A binder for this site on a chitin deacetylase from Micrococcales had to solve two chemical problems at once: supply hydrogen bonds to the exposed edge of a beta strand, and fit a neighbouring surface that mixed greasy side chains with tyrosines and charges.

Target sequence: MLLSSENVDAIQNCLGVAVIHPGEPATPEMVHKTSEVMYVSRGQGRLESGSESHEFSEGDALYIPAGKAHSLVNTGSTPLVSVYSFPLPYRPPTTVAEGSRA

Starting binder: SSRIRIVGIDENGKSFEAYLEGNQLRIGDKTVILRGDLQAYLQKLKEEDPEAFVAELGALARMIAAILEEEEEEEEH

Modelled complex:
Amino acid sequence: MLLSSENVDAIQNCLGVAVIHPGEPATPEMVHKTSEVMYVSRGQGRLESGSESHEFSEGDALYIPAGKAHSLVNTGSTPLVSVYSFPLPYRPPTTVAEGSRA
Amino acid sequence: SSRIRIVGIDENGKSFEAYLEGNQLRIGDKTVILRGDLQAYLQKLKEEDPEAFVAELGALARMIAAILEEEEEEEEH
């Protein structure tokens, strides 16, 4: 094993930053094996899951349960920046429902 | 300074919206009164430990989703 939980102290969560630039198409539908929370640090957008759609903006938190397909789109004119967290010491694999293009 | 808004998808695939303001958590039409000012705690955590802040938001969002799921089961009976 190259780099893994075996040579790093165990942690309760992992954290990352995602940026979606204005004018980009909505993300492909994404599915994770664990729940995800995202904090919107900059910008605004729309969360879509199945037939549900909900707008969000800076300062909002987003919650997607495990196994629910979702996509995000930047609805503003500035970068959409979010900080995401999974309740795992590593980022779980992202499954794309309709094939990956990006 | 105002409030923390939580948006998400519940276990049934329906969107939800909740607000945390001071010691009140509003989930749709209901209000849960908390013991203590959770908003102030989270805002302080955001400045002092951003990783913990996002993790605590996750715990809160999971609790909200669980509350909503329980309500839908009761209505189906």

The binder began with its first strand paired to target A61 and Y63, its second strand beside target E52 and H54, and its helices near target Y39 and Y63. All structures and binding effects described here were predicted by computer, and none was measured. Each mutant carried swaps in the best binder so far, called the template.

## Mutant 1: position 5

R to K at position 5 was predicted to weaken binding. Lysine kept the salt bridge to target D60 but lost arginine's hydrogen bonds to target H54 and the E55 backbone. Arginine's broad guanidinium group probably reached partners that a single amine could not.

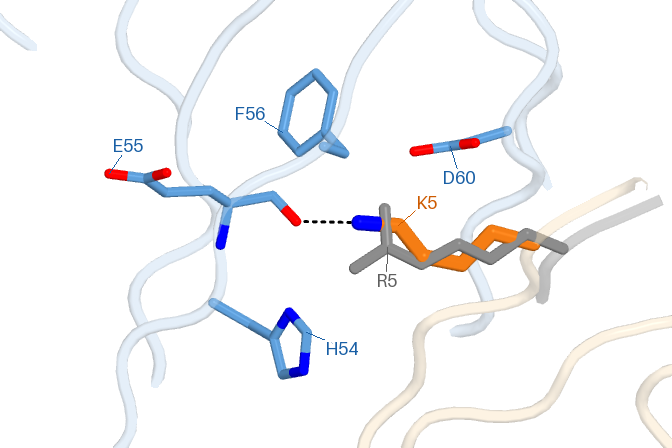
R to K at position 5 near target H54, E55, F56 and D60, with the old side chain gray, the new orange and target residues blue. Only one of the repeated predictions is pictured each time, with dashes for its possible hydrogen bonds; the text counts only contacts that most of the models share.

## Mutant 2: positions 13 and 46

G to R at position 13 with K to P at position 46 scored far below the template. No reliable complex emerged. Binder K46 had hydrogen-bonded to target Y39, and proline may have disrupted its helix, although losing the flexible glycine could also have mattered.

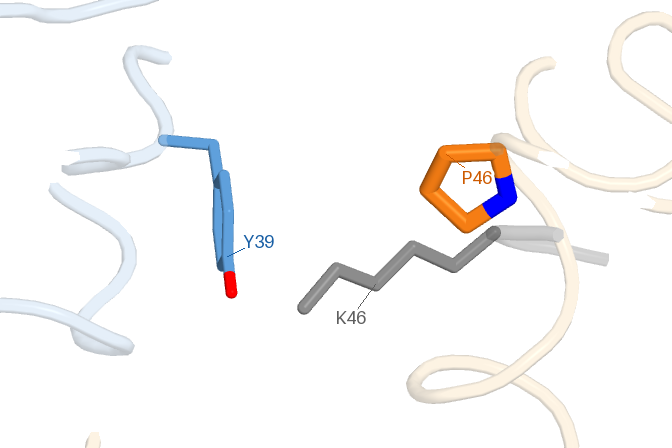
K to P at position 46 beside target Y39, with the mutant overlaid on the template's pose.

## Mutant 3: positions 12 and 15

With N to K at position 12 and S to V at position 15, the binder ranked worse. Position 12 still only grazed target K68. Valine lay against target E52 and H54, but serine's hydrogen bonds to E52 were gone, suggesting that the hydroxyl mattered.

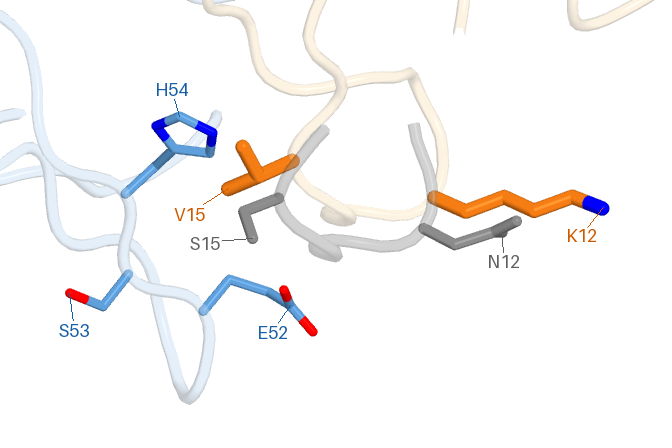
S to V at position 15 and N to K at position 12, with target E52, S53 and H54.

## Mutant 4: positions 9 and 55

I to T at position 9 plus A to E at position 55 was predicted to bind far worse. Its placement was uncertain. Binder I9 had nestled among target L47, S49 and P65, which smaller, polar threonine may have suited poorly. The new charge near target N13 and S85 was another possible cause.

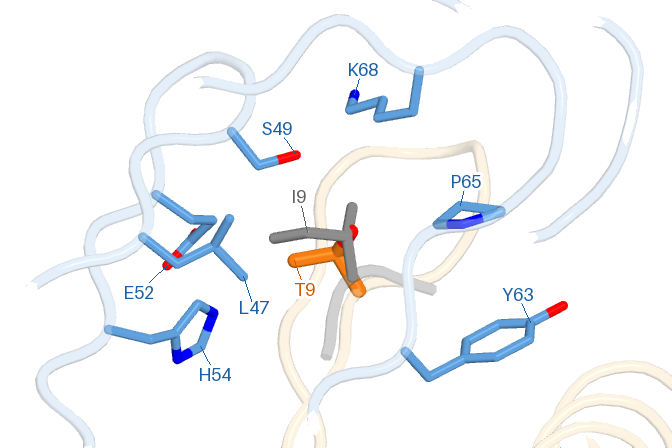
I to T at position 9, with target residues including L47, S49 and P65.

## Mutant 5: position 65

A to G at position 65 scored below the template. Alanine's methyl group had rested on target Y63, whereas glycine made no lasting contact. Binder F16 also left that tyrosine, and binder V54 left target L15. Reduced packing and a floppier helix were both plausible causes.

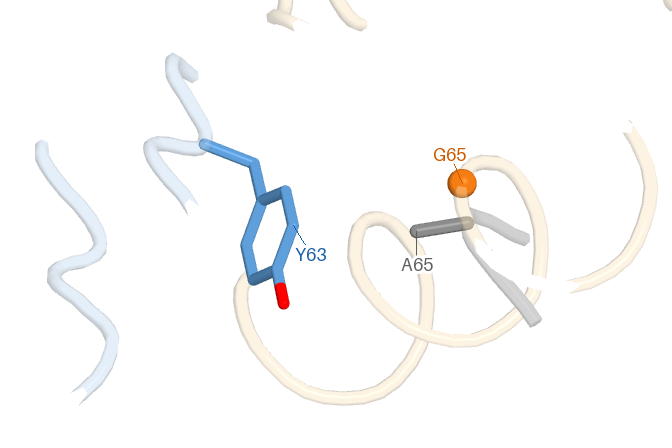
A to G at position 65 beside target Y63.

## Mutant 6: positions 14, 53 and 61

Together, K to H at position 14, F to Y at position 53 and A to Y at position 61 ranked far worse. No dependable arrangement was found. Tyrosine may have been too large for alanine's place against target Y63, but the swaps could not be judged separately.

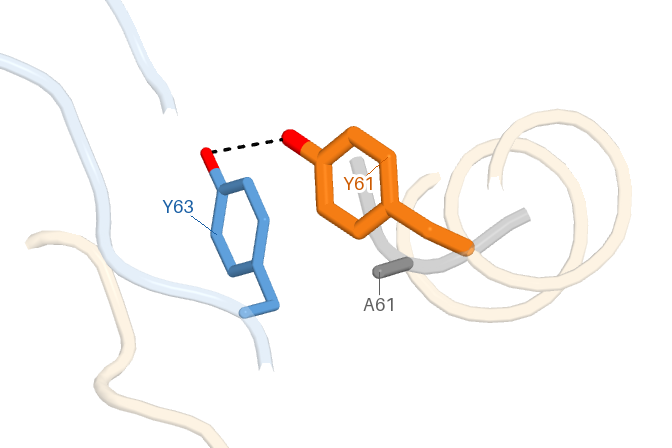
A to Y at position 61 beside target Y63.

## Mutant 7: positions 16, 46 and 61

F to D at position 16, K to L at position 46 and A to G at position 61 were jointly predicted to weaken binding greatly. The original residues had all touched target Y39 or Y63; their replacements could not be placed reliably. Exchanging an aromatic ring for a charge may also have unsettled the binder's fold.

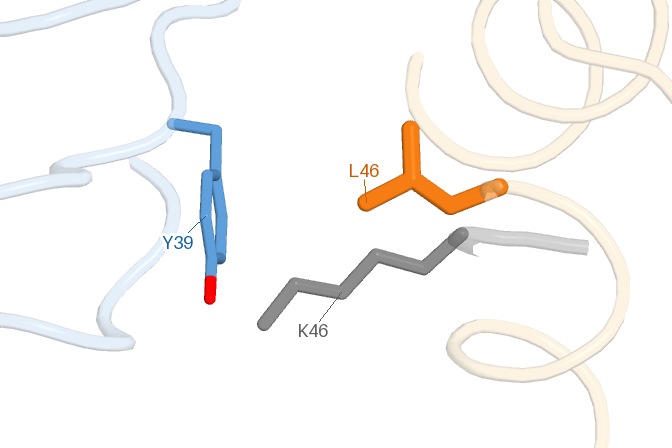
K to L at position 46 near target Y39, with the mutant superimposed on the template's pose.

## Mutant 8: positions 54 and 58

V to F at position 54 with G to Q at position 58 was predicted to bind better. Phenylalanine kept valine's contacts with target L15, V83 and S85 and also reached Y39. Where glycine had merely brushed target V37, glutamine lay against V37 and P87 and hydrogen-bonded to S35 and the S85 backbone.

Filling this space apparently outweighed losses elsewhere, including binder K46's hydrogen bond to target Y39. Neither swap was tested alone, and both entered the template.

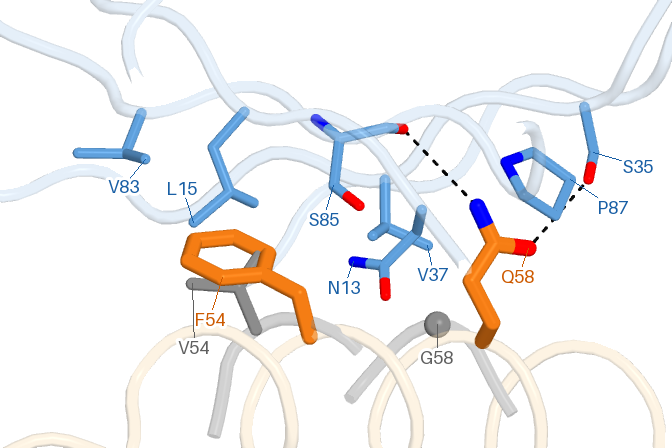
V to F at position 54 and G to Q at position 58, with target residues including L15, S35, V37 and S85.

## Mutant 9: positions 4 and 17

The mutant with I to R at position 4 and E to D at position 17 scored far below the new template. It gave no trustworthy complex. Aspartate may have been too short to keep glutamate's hydrogen bond to target H54, or arginine may have disturbed the pairing strand.

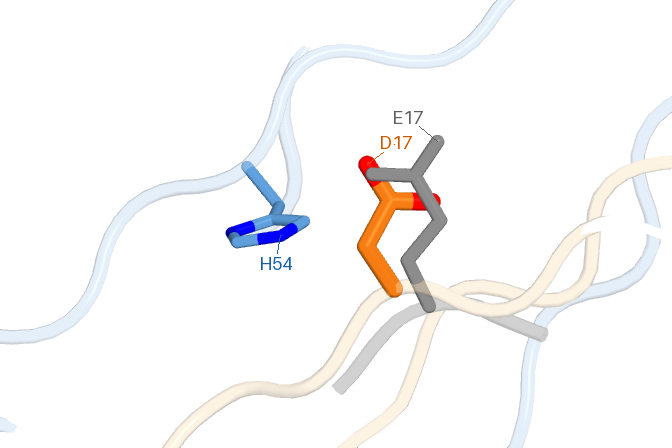
E to D at position 17 beside target H54.

## Mutant 10: positions 4 and 15

I to L at position 4 with S to T at position 15 ranked better, and both swaps were kept. Leucine made only glancing contacts. Threonine preserved serine's hydrogen bonds to target E52 and extended its packing to target S53. It combined valine's branched shape with serine's hydroxyl, which may explain the contrast with mutant 3.

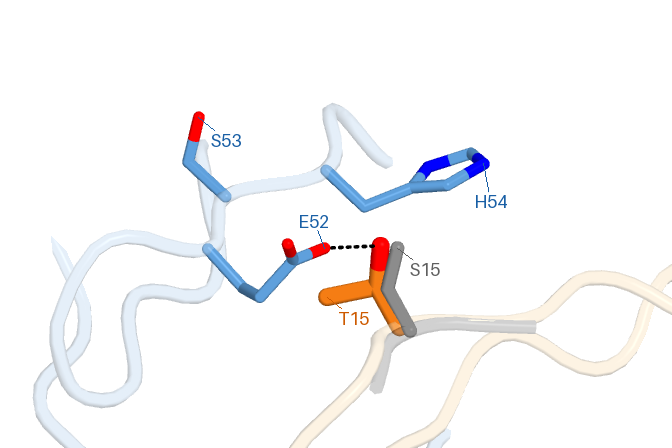
S to T at position 15, with target E52, S53 and H54.

## Mutant 11: positions 9 and 53

Combining I to A at position 9 with F to H at position 53 was predicted to weaken binding sharply. The binding geometry became uncertain. Binder I9 had contacted target L47, S49, I64, P65 and K68, while binder F53 had leaned on target Y39. Both swaps removed hydrophobic surface, a likely cost.

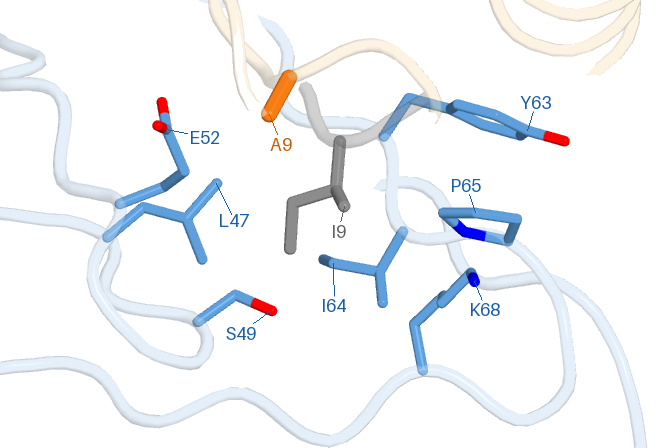
I to A at position 9, overlaid on the template's pose, with target residues including L47, I64 and P65.

## Mutant 12: positions 57 and 61

L to I at position 57 plus A to F at position 61 ranked worse. Isoleucine kept leucine's contact with target V37 but lost target A61. Phenylalanine reached beyond target Y63 to V37, A61 and L62, so wider contact did not guarantee a better fit; the ring may have crowded the interface.

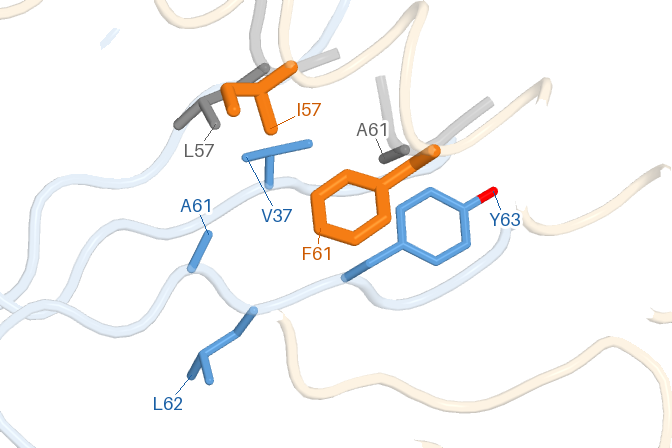
A to F at position 61 and L to I at position 57, with target V37, A61, L62 and Y63.

## Mutant 13: positions 6 and 46

I to V at position 6 with K to F at position 46 scored about level with the template, which was retained. Position 6 stayed marginal to the interface. Phenylalanine rested on target Y39 as lysine had, apparently an even trade.

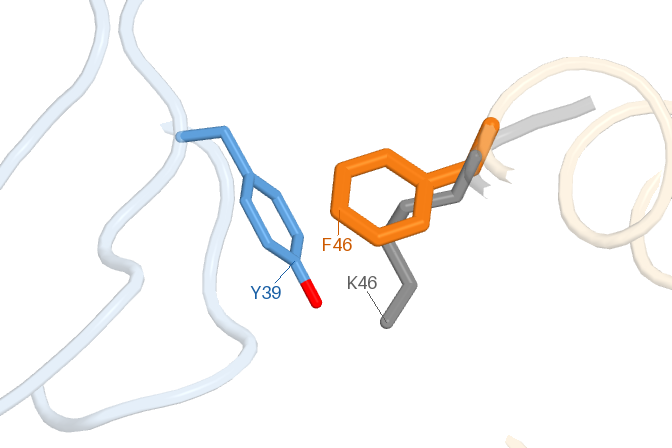
K to F at position 46 beside target Y39.

## Mutant 14: positions 11 and 61

After E to L at position 11 and A to D at position 61, the binder was predicted to bind worse. Position 11 kept its backbone hydrogen bond to target K68. Aspartate touched target V37 as well as Y63, and partly burying its charge there was probably costly.

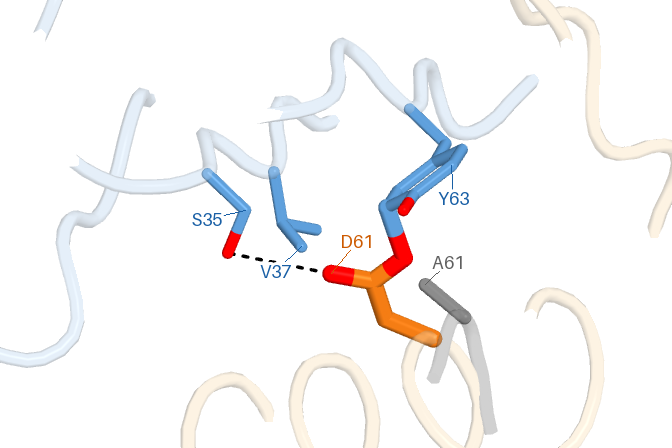
A to D at position 61, with target S35, V37 and Y63.

## Mutant 15: position 65

A to M at position 65 scored above the template and was carried forward. Methionine still lay on target Y63, although binder F16 lost that contact. No new partner explained the gain, but the progression from glycine through alanine to methionine suggested that a longer nonpolar side chain covered the ring better.

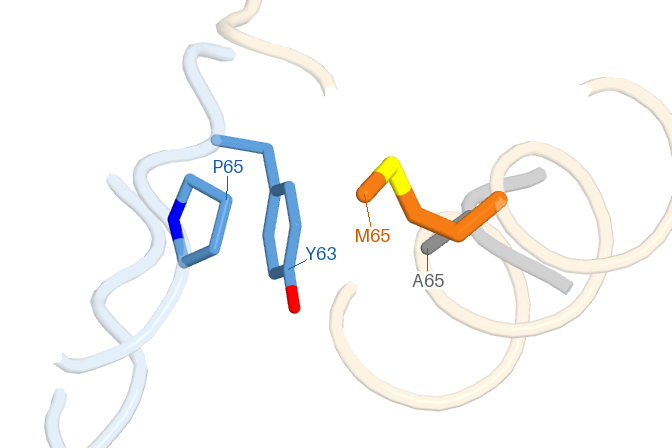
A to M at position 65, with target Y63 and P65.

## Mutant 16: positions 46, 52 and 61

K to R at position 46, A to Q at position 52 and A to G at position 61 were jointly predicted to strengthen binding, and all joined the template. Arginine restored a hydrogen bond to target Y39, glutamine made no persistent contact, and glycine largely withdrew from target Y63.

Elsewhere, binder Q58 gained a hydrogen bond to the target S35 backbone, and binder M65 replaced I9 against target P65. Glycine may have let the helix settle differently, though no swap was isolated. Its presence in mutant 7 too showed how little a combined result can say about one residue.

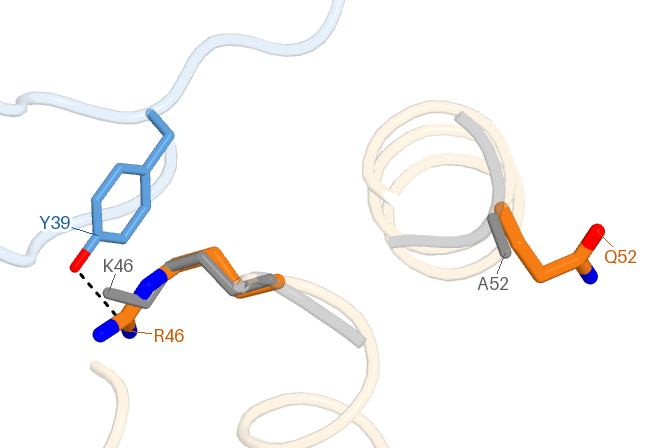
K to R at position 46 and A to Q at position 52, with target Y39.

## Mutant 17: position 55

A to I at position 55 ranked about the same and was not adopted. Isoleucine made fuller contact with target N13, but hydrophobic bulk against this polar loop residue seemed to add little.

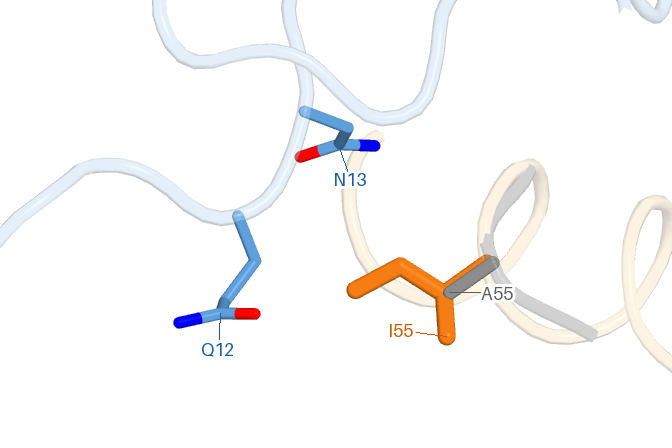
A to I at position 55, with target Q12 and N13.

## What the predictions favored

Mutant 16 was the best design overall, ranking far better than the start with a confidently modelled interface.

Final binder: SSRLRIVGIDENGKTFEAYLEGNQLRIGDKTVILRGDLQAYLQKLREEDPEQFFAELQALGRMIMAILEEEEEEEEH

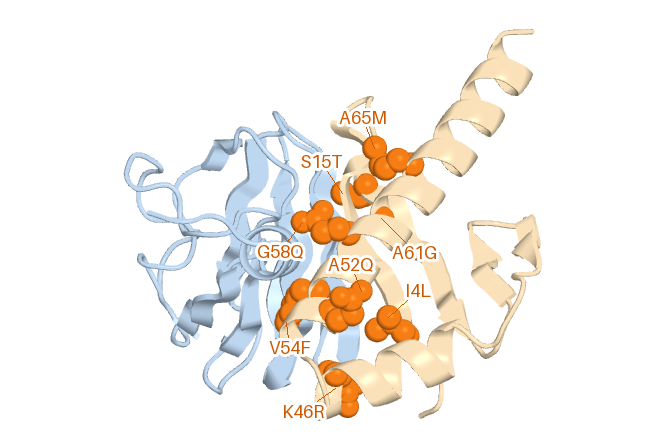
The final complex, with the target pale blue, the binder pale orange and side chains that differ from the start as orange spheres.

The predictions favored a binder strand paired through positions 5, 7 and 9 with the backbone of target A61 and Y63. They preferred arginine at 5, beside target E55 and D60, and retained hydrophobic valine at 7 and isoleucine at 9. On the second strand, the best design offered a hydroxyl at 15 to target E52 and glutamate at 17 to target H54.

On the helices, the favored combination placed arginine at 46 and phenylalanine at 53 against target Y39, an aromatic ring at 54 over target L15 and V83, and leucine at 57 on target V37. Glutamine at 58 supplied hydrogen bonds to target S35, position 61 stayed small, and methionine at 65 covered target Y63.

The clearest things to avoid were lysine at 5 and glycine at 65, each tested alone. On the less direct evidence of combined swaps, the predictions also disfavored smaller residues at 9, losing the hydroxyl at 15, proline at 46, more polar rings at 53, and bulk or charge at 61.